User: The target is a hemerythrin domain-containing protein from an unclassified Sphingomonas, possibly just one domain of it: MSHHSLERLIGDHRRIVALATALADAAVDPHQRPHQLRDAVDGLLEAVIPHLANGDRDIYPRLLACNDDPDARAAHDAIRRFEGAAVDWLGYGAHWHEEAIMRDRAGFAEATAQLIDQLHARMRSENELLYPLALQASAIRLRA

The starting design is a 71-residue minibinder: SPAYRKLLAELRELRAETRRRAEAIRAAGGSPAAKEALKKEVAKAYIDLQKKYPGQPSNIKTFLSILRLIE

Here is the predicted structure of the unmutated complex.
Amino acid sequence: MSHHSLERLIGDHRRIVALATALADAAVDPHQRPHQLRDAVDGLLEAVIPHLANGDRDIYPRLLACNDDPDARAAHDAIRRFEGAAVDWLGYGAHWHEEAIMRDRAGFAEATAQLIDQLHARMRSENELLYPLALQASAIRLRA
Amino acid sequence: SPAYRKLLAELRELRAETRRRAEAIRAAGGSPAAKEALKKEVAKAYIDLQKKYPGQPSNIKTFLSILRLIE
């Protein structure tokens, strides 16, 4: 709990958005070479997987322990929707090695767009509800 | 958009009220418990504003800046 602050979580989101935007653009650019695409995937995975794992391990269980109002119920529903995201990103990283991208560029672009859309949905919910609620519940602190 | 302008106006009011209450807490001795209670009230107010103006930018940085007034 003391290891996660609202300041750091917002910083994570900014970094992830920048990397995800760059990857999404690169994935549909025919001039991007497969190794450049894989490098972009690696950069995004390095940011996303720890962020999702930290939320799932250290923040969301405390929100799930909250009860008795509509905000807690909305948080439970959102957390349930995000279940498995870290596993999905790990599977994505394991599948889309450089040669796989080369062999199926269109499938790569589609898988990338789908995961990035899901990631944006999670980060929006975190910004609008889950992180303010976590602060209210003392599950995170303002600063590190 | 008109909805976003209203959201920003309400966030400005939340900031002003939070500043006033934080200053009162500090003048009364800076109780950590009073500061924590105010942070929780601000978080609730922010969540309510997000629900009142759906589909607008989340303003999480504004929320952070308001909370820092309490420190």
């Amino acid at each position: 709990m003391s290891h996660h602050s609202l300041e750091r979580l917002i910083g994570d989101h900014r970094r992830i958005v920048a990397l995800a935007t760059a990857l999404a653009d690169a994935a549909v650019d025919p001039h991007q070479r497969p190794h450049q695409l894989r490098d972009a995937v690696d950069g995004l995975l390095e940011a996303v997987i720890p962020h999702l794992a930290n939320g799932d391990r250290d923040i969301y269980p405390r929100l799930l322990a909250c009860n008795d109002d509509p905000d807690a119920r909305a948080a439970h529903d959102a957390i349930r929707r995000f279940e498995g995201a870290a596993v999905d990103w790990l599977g994505y990283g394991a599948h889309w090695h450089e040669e796989a991208i080369m062999r199926d560029r269109a499938g790569f672009a589609e898988a990338t767009a789908q995961l990035i859309d899901q990631l944006h949905a999670r980060m929006r919910s975190e910004n609008e509800l889950l992180y303010p609620l976590a602060l209210q519940a003392s599950a995170i602190r303002l600063r590190a | 958009s008109p909805a976003y302008r209203k959201l920003l106006a309400e966030l400005r009011e939340l900031r002003a009220e939070t500043r006033r209450r934080a200053e009162a807490i500090r003048a009364a001795g800076g109780s950590p418990a009073a500061k924590e209670a105010l942070k929780k009230e601000v978080a609730k107010a922010y969540i309510d504003l997000q629900k009142k103006y759906p589909g607008q930018p989340s303003n999480i940085k504004t929320f952070l800046s308001i909370l820092r007034l309490i420190e």

How does it sit on the target?

Expert: All structures and binding outcomes here are predictions from a model, not laboratory measurements. The binder uses its second and third helices. On helix 2, K40 and A43 meet target Q136, Y46 and I47 lie against target P132, and K44 and K51 form salt bridges with target D71. On helix 3, I60, F63, L64 and L67 cover a nonpolar surface that includes target L6, I10, L135 and L142. Binder K61 lies by target R14, while binder R68 and E71 pair with target E7 and R143, respectively.

This design is the first incumbent, the best so far, which each step modifies and is compared against.

User: What happens with F63Y and L67F?

Expert: Predicted binding is sharply reduced, and the variant has no reliable pose. In the incumbent, these helix 3 residues make nonpolar contacts: F63 with target L6 and P132, and L67 with target L135 and L142. An added hydroxyl or a bulkier ring may fit poorly there, but the two effects cannot be separated.

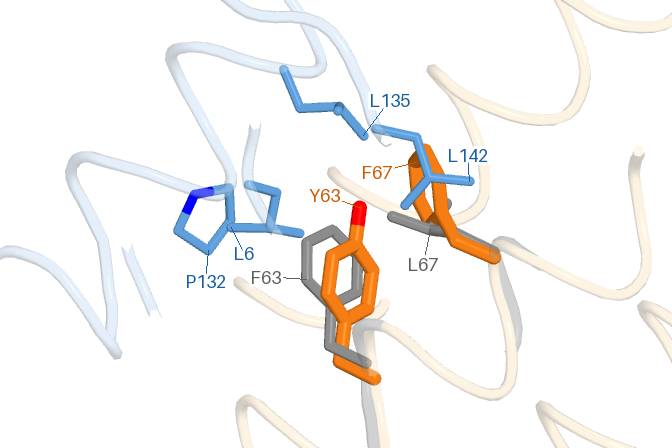
F63Y and L67F overlaid on the incumbent's pose near target L6, P132, L135 and L142, with old side chains gray, new ones orange and target residues blue. Dashes in these pictures mark polar contacts in a single prediction; the description keeps to bonds found in a majority of the models.

User: And A43L?

Expert: This mutation is expected to reduce affinity greatly. A43, on helix 2, rests against target Q136, and with leucine the model finds no dependable placement. The helix probably approaches too closely here to admit much more than a methyl group.

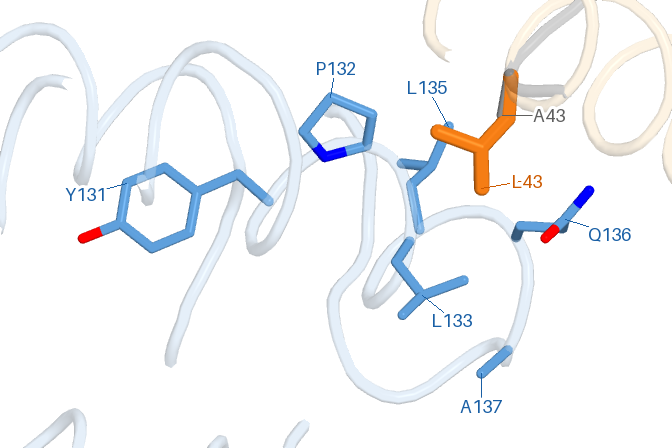
A43L overlaid on the incumbent's pose near target P132, L135 and Q136.

User: What about K44E with L64T?

Expert: Predicted binding falls steeply, with no trustworthy pose. K44E puts an acid where the binder paired with target D71. L64T puts a small polar residue where leucine covered target L6, E7, I10 and L142. Charge repulsion, lost packing or both could be responsible.

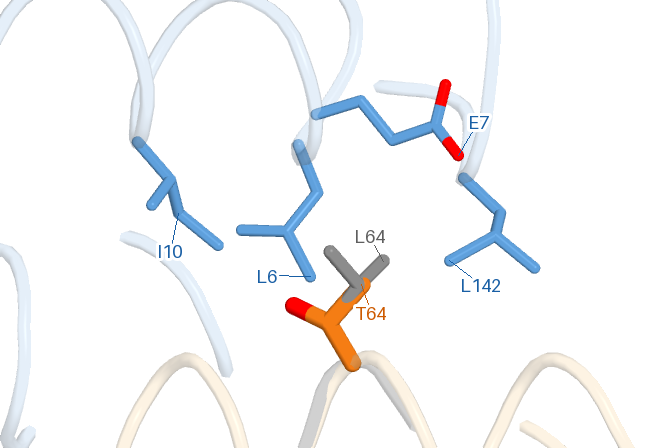
L64T overlaid on the incumbent's pose near target L6, E7, I10 and L142.

User: What does S31D do?

Expert: Predicted binding is essentially unchanged. Neither serine nor aspartate at this binder loop position makes lasting contact with the target, so the added charge has no obvious partner. The starting design stays the incumbent.

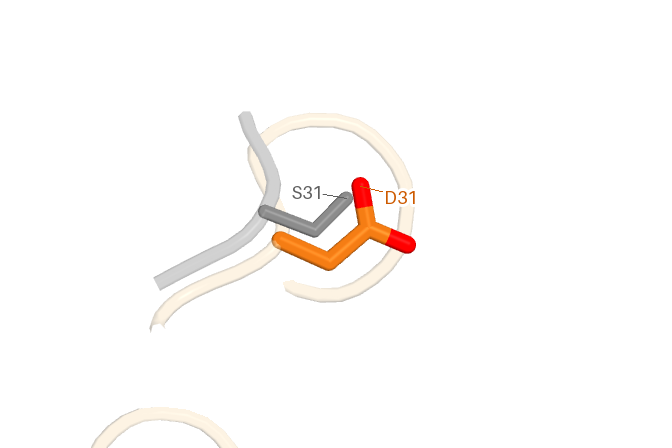
S31D, with no target residue close enough to draw.

User: How does K61D fare?

Expert: Predicted binding is greatly improved, and this variant becomes the incumbent. On helix 3, K61 held a positive charge against target R14, whereas aspartate forms a salt bridge with it. Turning repulsion into attraction is the likely source of the gain.

Elsewhere, binder K40 trades a hydrogen bond to the backbone of target Q136 for one to S138. Binder L64 loses contact with target L142, and binder E71 loses its salt bridge to target R143.

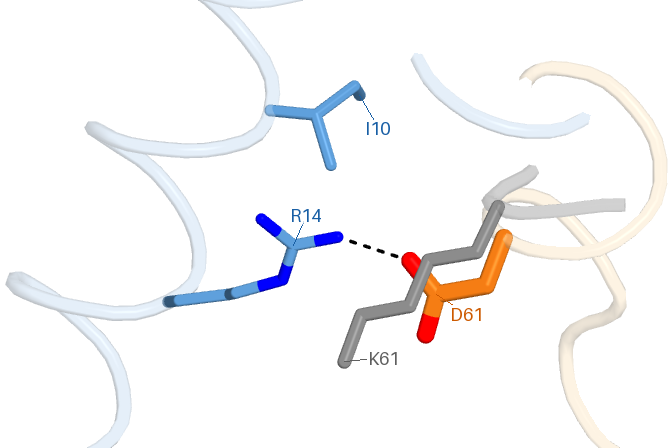
K61D beside target I10 and R14.

User: What about E71N?

Expert: Predicted binding stays about level, so the mutation is not kept. E71, the binder's last residue, rests on target L142, while asparagine makes no consistent contact. That terminal contact appears to contribute little.

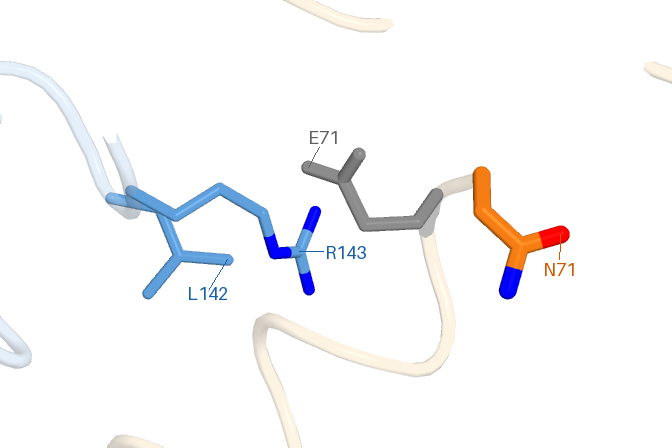
E71N beside target L142 and R143.

User: And Q50M with F63L?

Expert: The pair leaves predicted binding much the same and is not retained. Binder M50 lies against target E128 as glutamine did. L63 keeps target P132 but gives up the contacts with L6 and L135 that phenylalanine makes in the incumbent.

Binder I60 now reaches target L6 and P132, and binder I47 reaches L129, which may compensate. Meanwhile binder K40, A43 and L67 lose their links to target S138, Q136 and L135, respectively.

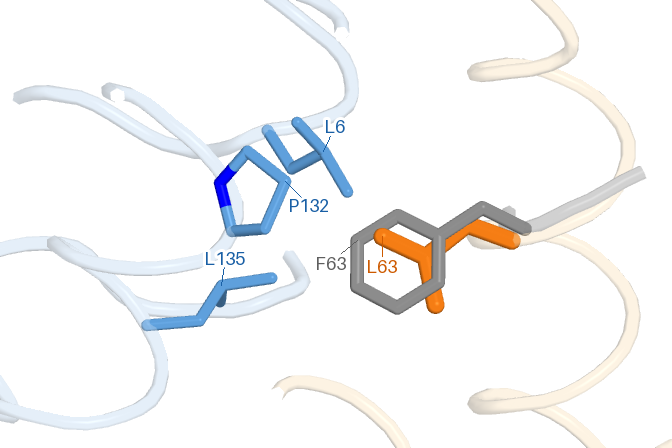
F63L beside target L6, P132 and L135.

User: What comes of R68K?

Expert: No real change in affinity is expected, and the incumbent stands. Lysine keeps this helix 3 position's salt bridge to target E7, so either base seems to serve. It also stays near the like charge of target R143, now touching that residue. Binder L64 regains target L142 and binder E71 pairs with R143 again, without a net predicted benefit.

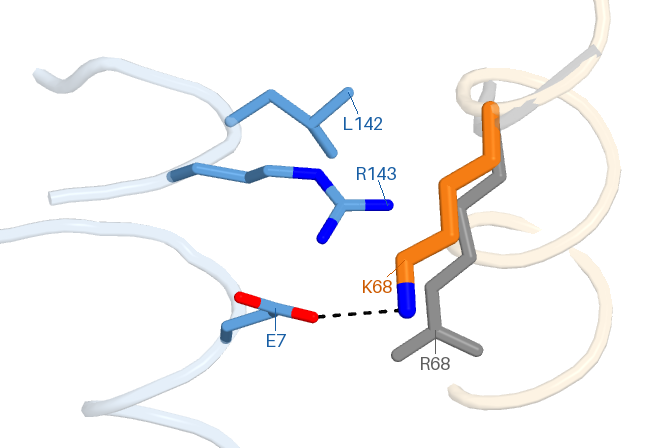
R68K beside target E7, L142 and R143.

User: What about K51L with R68Q?

Expert: Together they are expected to reduce affinity severely, and no pose can be trusted. Each removes a positive charge from a salt bridge: binder K51 paired with target D71, and binder R68 with target E7. Losing both plausibly loosens both helices, though each mutation's share is unknown.

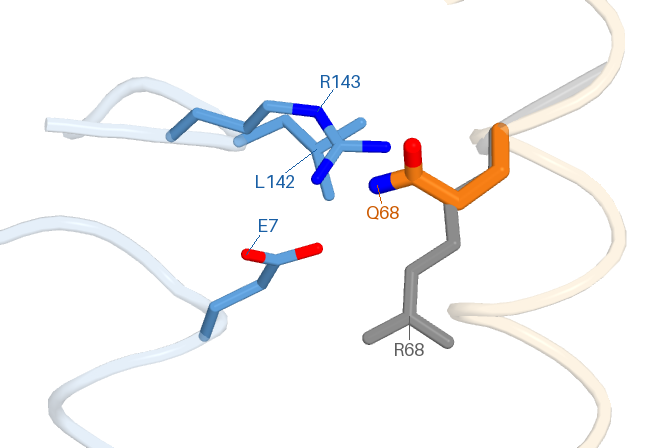
R68Q overlaid on the incumbent's pose near target E7, L142 and R143.

User: And E36D?

Expert: Predicted binding hardly moves, and the mutation is set aside. E36, on helix 2, only grazes target S138, and the shorter aspartate has no persistent contact. There seems to be little to lose at this edge.

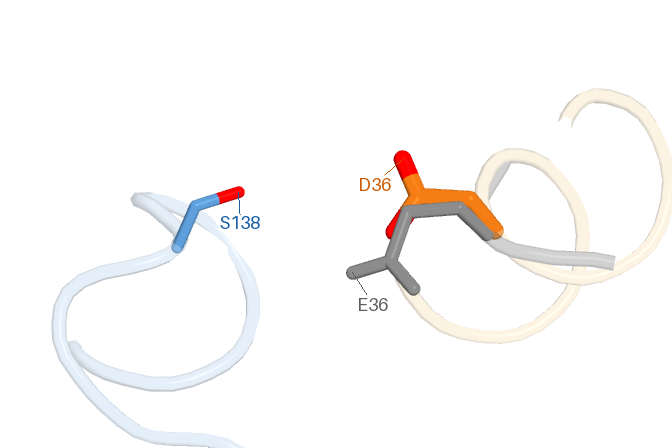
E36D beside target S138.

User: How do Y46R and Q50I fare?

Expert: Predicted binding is reduced. On helix 2, Y46 lay against target P132, whereas arginine forms a hydrogen bond to the backbone of target N127. I50 still touches target E128. Binder A43 shifts from target Q136 to P132, and binder S58 gains a hydrogen bond to E128.

The new polar contacts may not make up for removing an aromatic ring from the proline, although Q50I could also contribute.

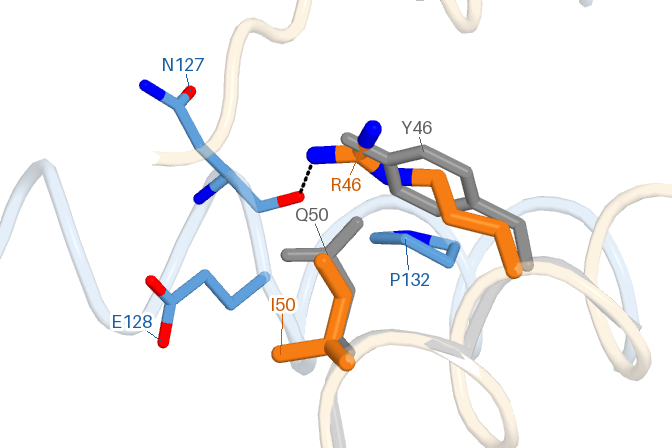
Y46R and Q50I beside target N127, E128 and P132.

User: What does D61I do?

Expert: It is expected to reduce affinity, so D61 stays. Isoleucine only brushes target I10 and R14, and the salt bridge to R14 disappears. Binder E71 recovers its pairing with target R143, apparently without making up the loss. Since aspartate outperforms both lysine and isoleucine, the attraction itself seems to matter, beyond relief from repulsion.

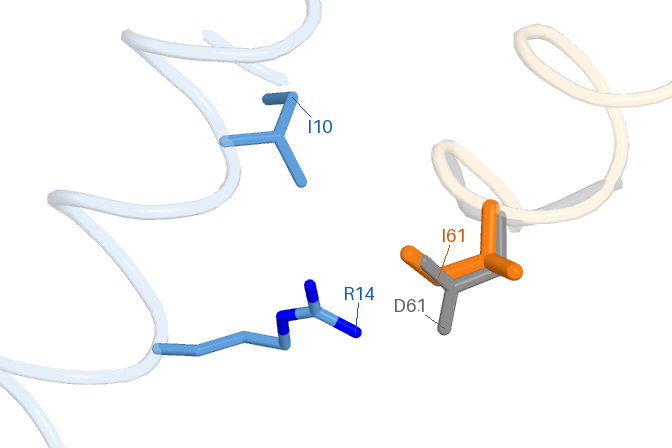
D61I beside target I10 and R14.

User: What about K40R with I60S?

Expert: Predicted binding is about the same, and neither is carried forward. Binder R40 still lies against target Q136 but lacks lysine's hydrogen bond to S138. Binder S60 touches target I10 and N127, as isoleucine did. In this pairing, neither that hydrogen bond nor the larger side chain at 60 looks essential.

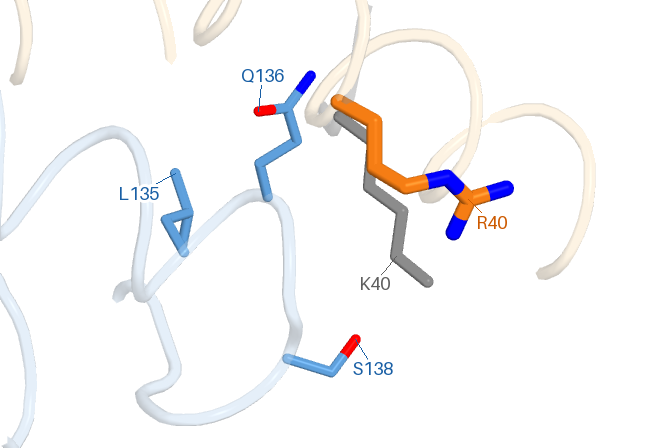
K40R beside target L135, Q136 and S138.

User: And A43F with I47V?

Expert: A large drop in affinity is expected, and the model cannot place the binder with confidence. Binder A43 sat against target Q136, and I47 against P132 and L133. Crowding by phenylalanine would agree with the A43L result, but the shorter valine may also weaken packing.

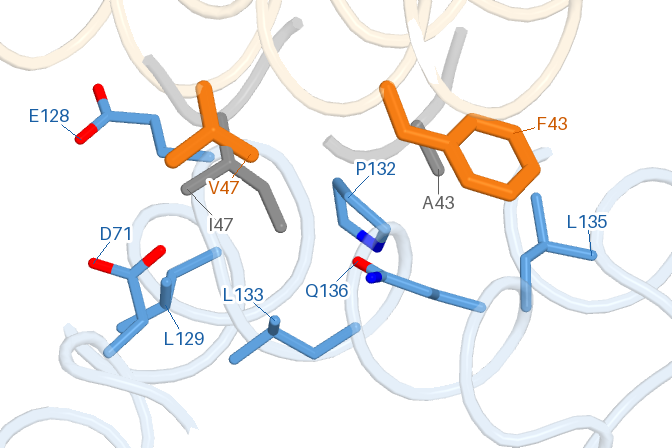
A43F and I47V near target P132, L133, L135 and Q136.

User: What happens with K51E?

Expert: Predicted binding is strongly reduced. Binder K51 forms a salt bridge with target D71, and glutamate instead sets one negative charge beside another. As the only mutation, it gives direct evidence that charge matters at this spot on helix 2.

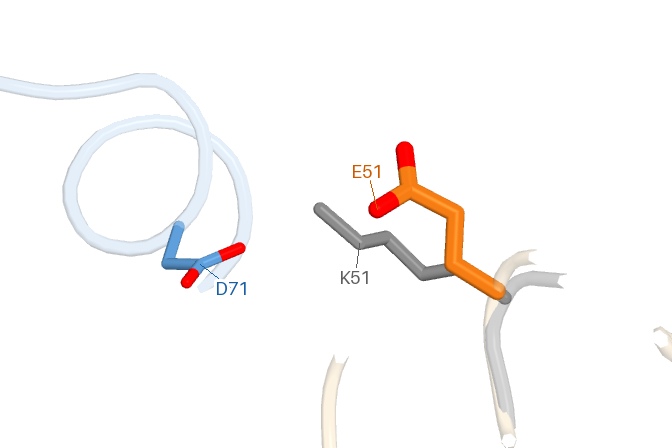
K51E beside target D71.

User: What about K44N with E71Y?

Expert: These mutations are expected to lower affinity substantially. Binder N44 loses the salt bridge to target D71 and only skims Q136, while binder Y71 rests on target L142 as glutamate did. Binder K40 loses its hydrogen bond to target S138, binder E36 gains one, and binder K39 engages target L135.

The lost charge pair is the likelier cause, given that E71N made little difference, but an effect of tyrosine cannot be excluded.

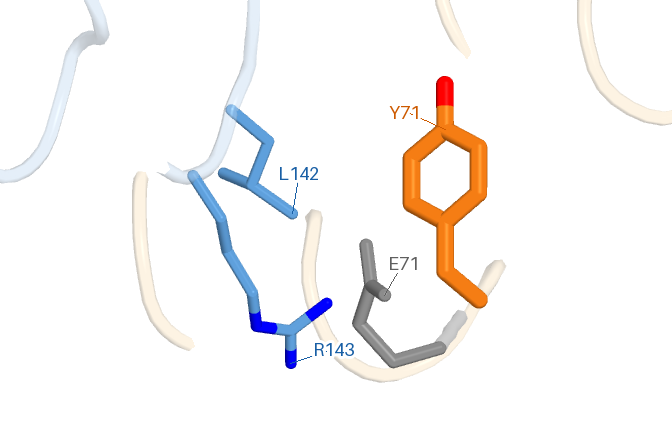
E71Y beside target L142 and R143.

User: How about I47K with S58D?

Expert: The pair is expected to enhance affinity, and it becomes the incumbent. Binder K47 keeps isoleucine's contacts with target P132 and L133, adds L129, forms salt bridges with D69 and D71, and hydrogen-bonds to Q136. Lysine can do this because its carbon chain lies along nonpolar surface while its charged tip reaches the acids. In the binder loop, S58 was scarcely touching target N127, whereas D58 hydrogen-bonds to it and also contacts E128.

Binder A43 moves from target Q136 to P132 and L135, and binder Y46 gains a hydrogen bond to the N127 backbone. Binder K44 gives up its salt bridge to target D71, perhaps because K47 takes over that role. Neither mutation is tested alone, so the credit belongs to the pair.

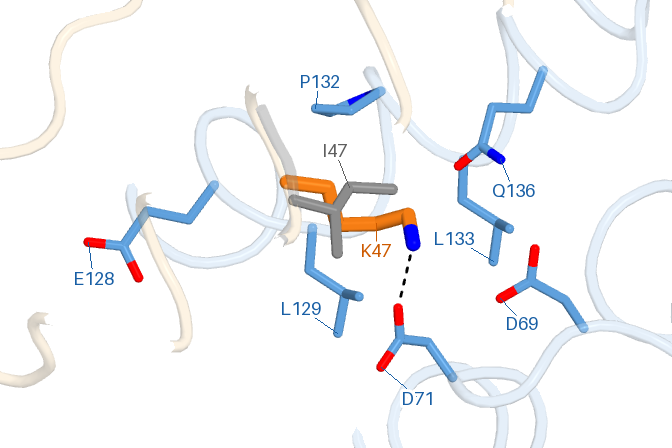
I47K beside target D69, D71, L129, P132, L133 and Q136.

User: And K6Q?

Expert: Predicted binding is effectively unchanged, so K6 stays. This position is on the binder's first helix, where neither lysine nor glutamine keeps contact with the target.

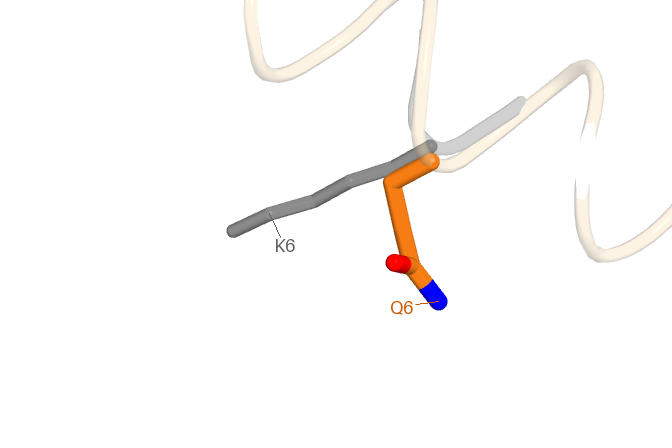
K6Q, with no target residue near enough to show.

User: Which design is best overall?

Expert: The one carrying I47K, S58D and K61D. Its predicted binding is far better than the starting design's, and its interface is modelled with confidence.

Its sequence is: SPAYRKLLAELRELRAETRRRAEAIRAAGGSPAAKEALKKEVAKAYKDLQKKYPGQPDNIDTFLSILRLIE

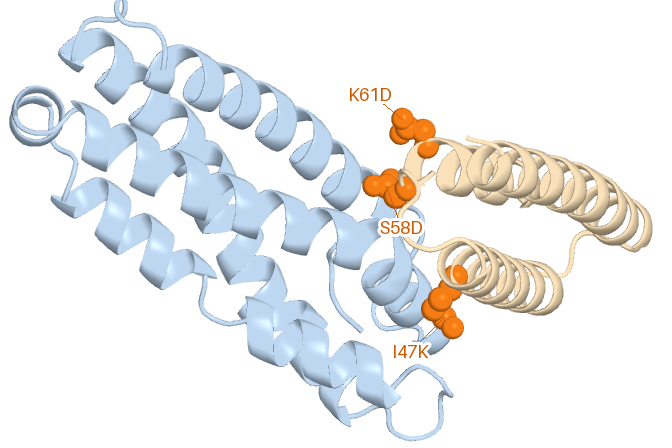
The final complex, with the target pale blue, the binder pale orange and side chains that differ from the start as orange spheres.

User: What does this target want from a binder?

Expert: The predictions favor matched charges around a snug nonpolar center. The firmest evidence is for an acid at binder position 61, facing target R14, and a lysine at 51, facing target D71. They also favor K47 reaching target D69 and D71, together with D58 at target N127. Either arginine or lysine serves at binder 68, opposite target E7.

In the center, the favored design keeps a small residue at binder 43, a tyrosine at 46 against target P132, and nonpolar residues at 63, 64 and 67 over target L6, I10, P132, L135 and L142. Apart from position 43, this packing evidence comes from paired mutations and is less certain.

The predictions argue against bulk at binder 43, an acid at 51, and a basic or nonpolar residue at 61. Removing the positive charge at binder 44 or 68 also warrants caution, though it is tested only in pairs. The single mutations at binder 6, 31, 36 and 71 make little predicted difference.